Reshaping a minibinder against a DUF1488 protein

The binder covers a surface made of the target's first strand, a stretch of strand and loop that mixes greasy and charged side chains, and a lysine-bearing loop near the C-terminus. The target is a bacterial DUF1488 family protein, and the binder has 93 residues. Every structure and every change in binding described here is computed, not measured.

The target sequence: MKFIDTAVCRELRFSIGCEEDSGRCYLSIPVSNRLVDYEKYYLITGEMHDAYPANADELQHFAEQCRCRVNDALLLVKPGKDRSGG

The starting binder: PSMEAAIRRIRELLLERWAFKSAILELEEEDGRDYLRFTRERYDPETGEEVTQTARVRGFKALFAKHGGDAEAIMAEIDEGFAEFFPRKADLQ

Structure prediction before any mutation:
Amino acid sequence: MKFIDTAVCRELRFSIGCEEDSGRCYLSIPVSNRLVDYEKYYLITGEMHDAYPANADELQHFAEQCRCRVNDALLLVKPGKDRSGG
Amino acid sequence: PSMEAAIRRIRELLLERWAFKSAILELEEEDGRDYLRFTRERYDPETGEEVTQTARVRGFKALFAKHGGDAEAIMAEIDEGFAEFFPRKADLQ
Repeated sequence: MKFIDTAVCRELRFSIGCEEDSGRCYLSIPVSNRLVDYEKYYLITGEMHDAYPANADELQHFAEQCRCRVNDALLLVKPGKDRSGG
Repeated sequence: PSMEAAIRRIRELLLERWAFKSAILELEEEDGRDYLRFTRERYDPETGEEVTQTARVRGFKALFAKHGGDAEAIMAEIDEGFAEFFPRKADLQ
């Protein structure tokens, strides 16, 4: 999986794109802990991806759910066992 | 130990302890702040897909100086951050 951003929404703090191998679309959010900055990648539909920016409010809601760990089943990259910050 | 030697040793520790097939580690500077950027590849055992991921350690030069270039001590401090979002080799067996 190689994540290729198609758009970055700085105001709402997410990015969208499609991963190179399968073409699956994603929404990503920036995550930080004490020393490390990284991103989490969540599966979204092609419709959700292609409707941006008209659907920015929908994607914002989805991103907020991701930040609350509601959408962990949609993670394209599985987290490690020791998940203390997200 | 030189900063280059410490980075080389940190790469070895990442490949040994974490599920990385390969890793590229680069010092970066952005807006007067330094980072050690990690670009790495691993296999996802559920799908067999190769995954490319990027992460950055903030303030790497300060960590290097704090530990006198001891790569194992530096890695111990950042190890918690990697545990939050990367599976270890033991977790994939």

Each round makes one or more replacements in the binder and compares the result with the running best, initially this starting design.

Does E80L/F85Q sacrifice binding strength? No, predicted strength is preserved. Both sites lie in the binder's third helix. Leu80 gains contact with the target's Arg34, while Gln85 keeps phenylalanine's contact with the target's Tyr38 but loses Val36. Salt bridges elsewhere come and go, and the starting design stays.

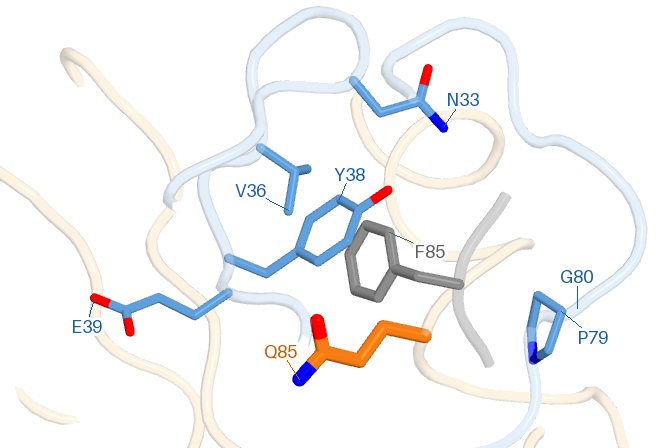
F85Q near the target's Val36 and Tyr38, with the old side chain gray, the new one orange and target residues blue. Each close-up shows one of several predicted models, with close polar atoms joined by dashes; the discussion ignores those that don't recur across predictions.

Imagine a binder that differs from the running best only by D44E. How would its affinity compare? It is predicted to be comparable. Asp44, in the binder's second strand, has no lasting target contact, and the longer glutamate only grazes the target's Val77 and Lys78. The replacement is set aside.

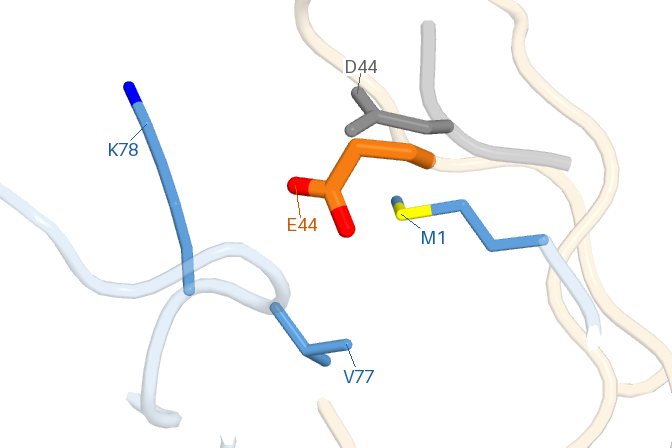
D44E near the target's Val77 and Lys78.

Is the effect of R58L on affinity positive, negative or null? Negative, in the prediction. The binder's Arg58, in its third strand, forms a salt bridge with the target's Asp37, hydrogen bonds to the backbone of Asn33 and Arg34, and lies against Leu35. Leucine offers neither charge nor side-chain hydrogen bonds, which probably explains why the complex can no longer be modelled with confidence.

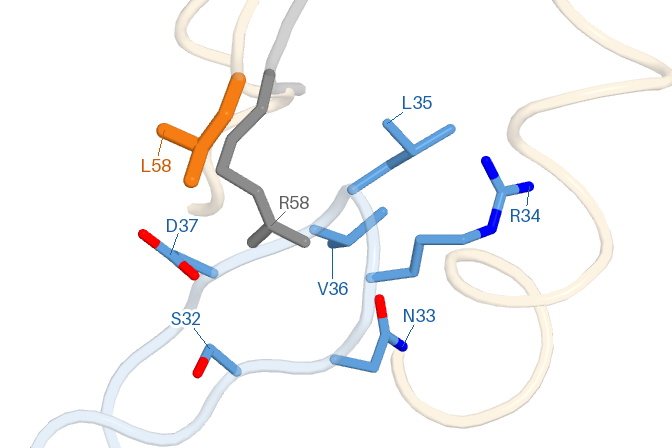
R58L beside the target's Asn33, Arg34, Leu35 and Asp37.

What does E46Q/R58D do to affinity? It lowers predicted affinity sharply, and no reliable placement emerges. Gln46 removes the charge behind a binder loop's salt bridge to the target's Lys78, while Asp58 would face the target's Asp37 with a like charge. Repulsion is plausible, though either replacement could contribute.

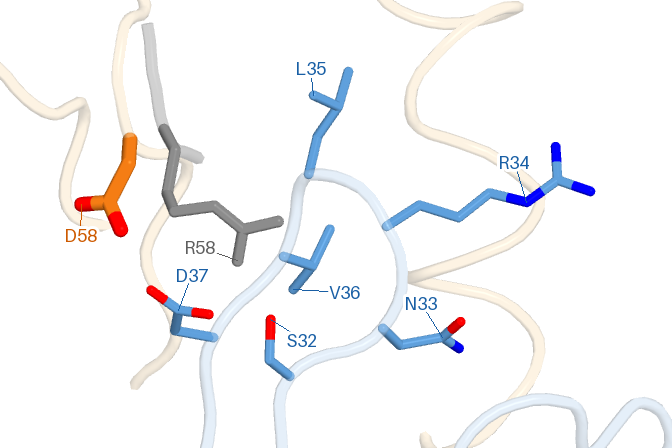
R58D beside the target's Leu35 and Asp37.

How does R42Q/R58E alter recognition of the target? Modelled recognition becomes far worse, again with an uncertain binding position. The binder's Arg42, in the second strand, only skims the target's Val77 and Lys78. Reversing the charge at 58 looks the likelier cause, since glutamate's extra length cannot supply arginine's hydrogen bond donors.

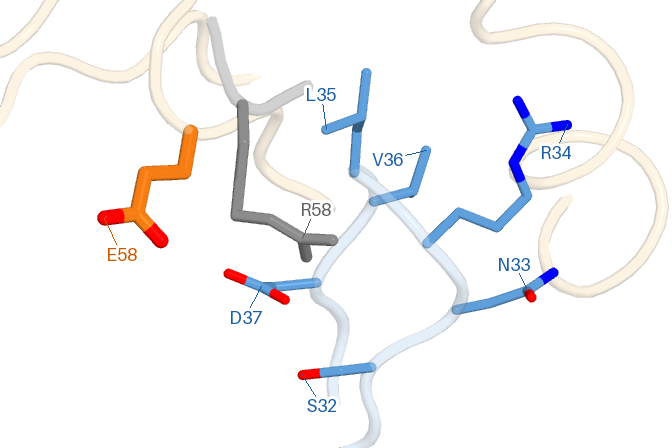
R58E beside the target's Asn33, Arg34 and Asp37.

How does binding shift, if at all, with P45L? It is not predicted to shift. Neither proline nor leucine at this binder loop position holds on to the target, and the running best stands.

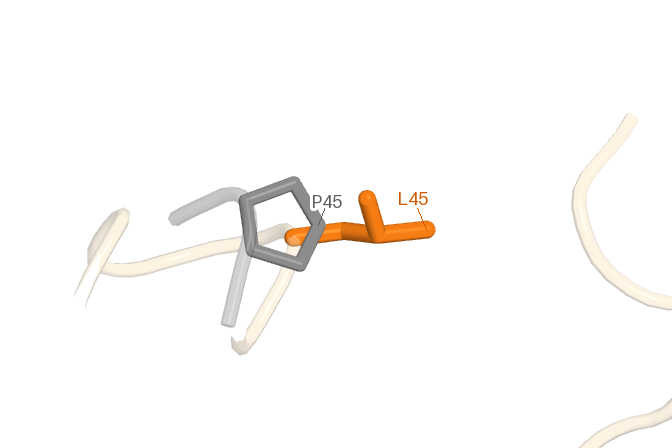
P45L, with no target residue near enough to draw.

Does R58Y/R88M sacrifice binding strength? Yes, heavily in the prediction, and the binder has no dependable placement. Its Arg88 sits in a loop without lasting target contact, so suspicion falls on 58. Tyrosine is large and can hydrogen bond, but like leucine and the acids it has no positive charge for the target's Asp37.

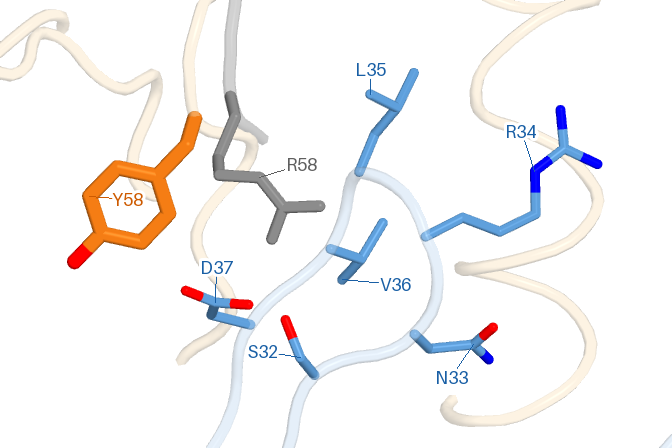
R58Y beside the target's Leu35 and Asp37.

Imagine a binder that differs only by F85Q. How would its affinity compare? The computed affinity is roughly unchanged. Glutamine still rests against the target's Tyr38 but gives up Val36, and the binder's Glu46 loses its salt bridge to the target's Lys78. The starting design remains the running best.

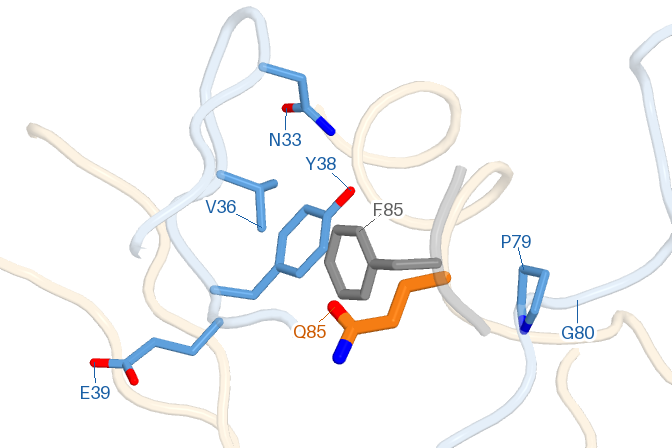
F85Q near the target's Val36, Tyr38 and Gly80.

Is the effect of E4A positive, negative or null? Null, as modelled. This position in the binder's first helix engages the target with neither side chain, and the replacement is not kept.

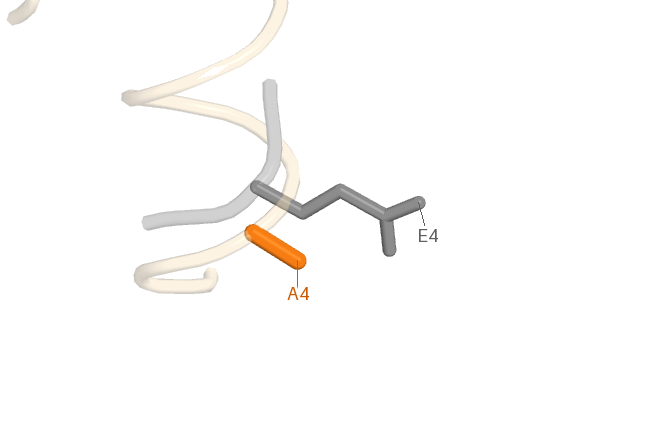
E4A, with no target residue close enough to show.

What does E77H/R88L do to affinity? It lowers the predicted affinity. The binder's Glu77, in the third helix, pairs with the target's Arg34 and leans on Leu35. Histidine loses that salt bridge and only brushes Leu35. Leu88 gains contact with the target's Arg83, so the missing charge pair is the more obvious suspect, though it is not tested alone.

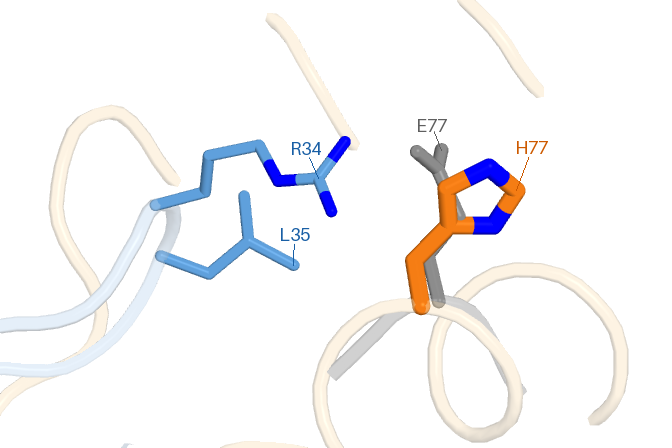
E77H beside the target's Arg34 and Leu35.

How does D44E/F82L alter recognition? Predicted recognition improves, and this becomes the running best. Glu44 just reaches the target's Lys78. In the third helix, Leu82 settles against the target's Val36, which Phe82 did not reliably touch, while the binder's Phe85 lets go of it. Since D44E alone was neutral, the likely benefit is a leucine that fits this small hydrophobic partner better than a rigid ring.

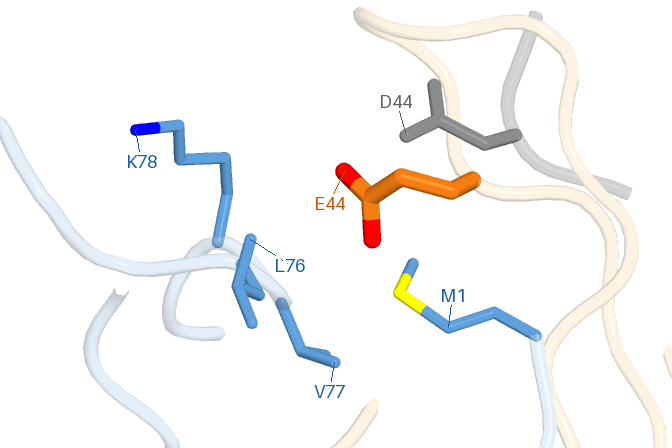
D44E near the target's Val77 and Lys78.

Does binding shift with E84P? Not appreciably, according to the prediction. The binder's Glu84, in the third helix, hydrogen bonds to the target's Asn33, Tyr38 and Ser84. Proline gives these up but keeps a backbone bond to the target's Gly80, and the binder's Arg58 gains one to Val36 on the target. The glutamate side chain seems dispensable here, though it stays in the running best.

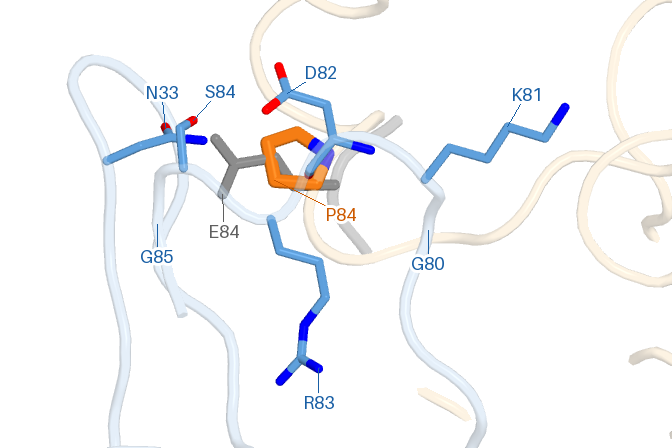
E84P near the target's Asn33, Gly80 and Ser84.

Does V51I/L63S sacrifice binding strength? Yes, predicted strength falls. Ile51, in the third strand, touches the target's Met1 just as valine did. In the second helix, the binder's Leu63 nestles against the target's Leu35, which the small, polar serine does not. The salt bridge from the binder's Glu77 also disappears. Lost hydrophobic cover is a reasonable explanation, but neither replacement is isolated.

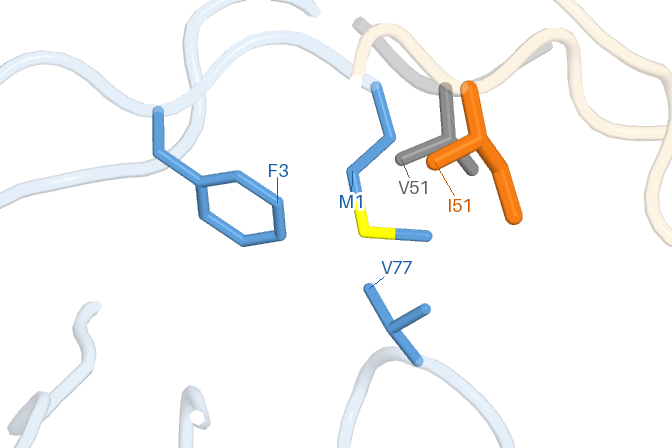
V51I near the target's Met1, Phe3 and Val77.

Imagine changing only E50S. How would affinity compare? It is expected to be about the same. This position in the binder's third strand bonds to the target's Met1 backbone to backbone, which serine does equally well. Glu50 stays.

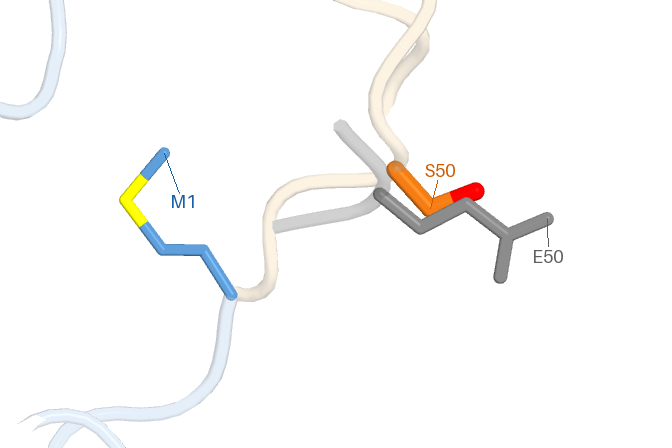
E50S beside the target's Met1.

Is the effect of E44D positive, negative or null? Null, in the prediction. Restoring aspartate removes only a glancing contact with the target's Lys78. This points to F82L as the source of the earlier gain, although the running best keeps Glu44.

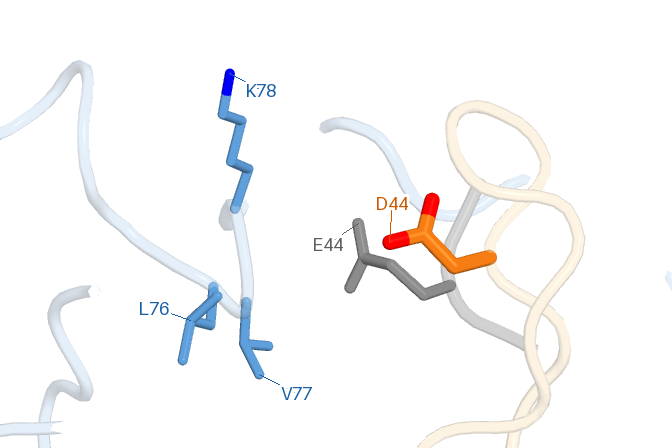
E44D near the target's Val77 and Lys78.

What does F85Q do to affinity on this running best? It raises predicted affinity greatly and is carried forward. Gln85 keeps contact with the target's Tyr38 and adds a backbone hydrogen bond to Gly80, while the binder's Glu84 releases Tyr38. The same replacement was neutral in the starting design, where it cost the contact with the target's Val36. With the binder's Leu82 now covering that valine, the ring may be expendable, and glutamine may let the helix sit closer to the target's loop.

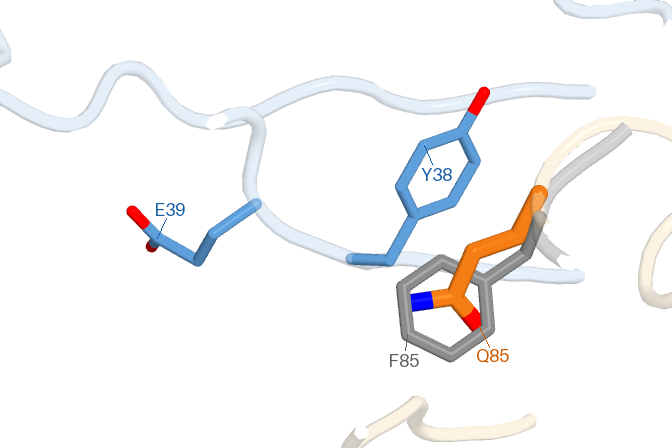
F85Q beside the target's Tyr38 and Glu39.

How does P45L/I74M alter recognition? Computed recognition worsens greatly. Neither binder position holds the target before or after, yet the binder's Glu77 loses a hydrogen bond to the target's Arg34, and its Glu84 loses the target's Asn33. P45L was neutral earlier, so Met74 may be unsettling the third helix, but that is unconfirmed on this background.

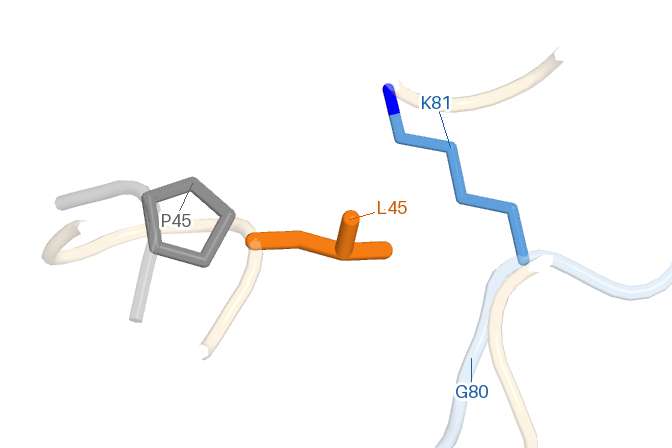
P45L near the target's Gly80 and Lys81.

How does binding shift with G68N/E80L? It shifts far downward in the prediction. Neither the binder's loop position 68 nor its helix position 80 has a lasting target contact, with old or new side chains. The binder's Glu77 again loses its hydrogen bond to the target's Arg34, while some packing is gained elsewhere. These contacts do not explain so large a drop.

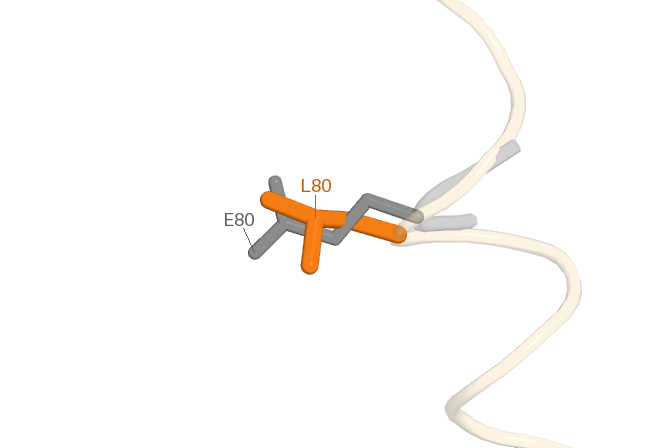
E80L, with no target residue within drawing range.

The best design overall carries D44E/F82L/F85Q. It has a confidently modelled interface and is predicted to bind far better than the start.

Its sequence: PSMEAAIRRIRELLLERWAFKSAILELEEEDGRDYLRFTRERYEPETGEEVTQTARVRGFKALFAKHGGDAEAIMAEIDEGLAEQFPRKADLQ

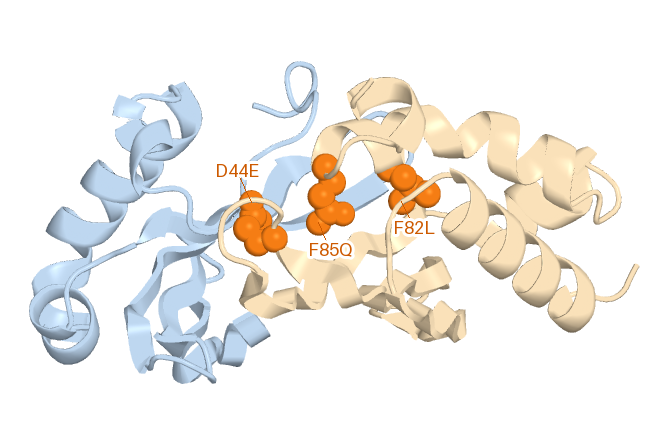
The final complex, with the target pale blue, the binder pale orange and the side chains that differ from the start as orange spheres.

The predictions favor a binder built around the target's stretch from Asn33 to Tyr38. Above all, they favor arginine at binder position 58, pairing with the target's Asp37 and bonding to the nearby backbone. Every design with leucine, tyrosine or an acid there fares worse. They also support an acid at binder position 77 for the target's Arg34 and a hydrophobic side chain at 63 for its Leu35, though both lessons come from paired replacements.

The predicted gains come from leucine at binder position 82 against the target's Val36 and, once that is in place, glutamine at 85 beside its Tyr38. Backbone bonds from binder positions 50, 52 and 56 to the target's Met1 and Asp37 complete the interface, along with a salt bridge from the binder's Glu49 to the target's Arg24. Binder positions 4, 44, 50 and 84 tolerate the replacements tried. Avoid assuming that a position without target contact is free to change, since P45L/I74M and G68N/E80L both carry large predicted costs.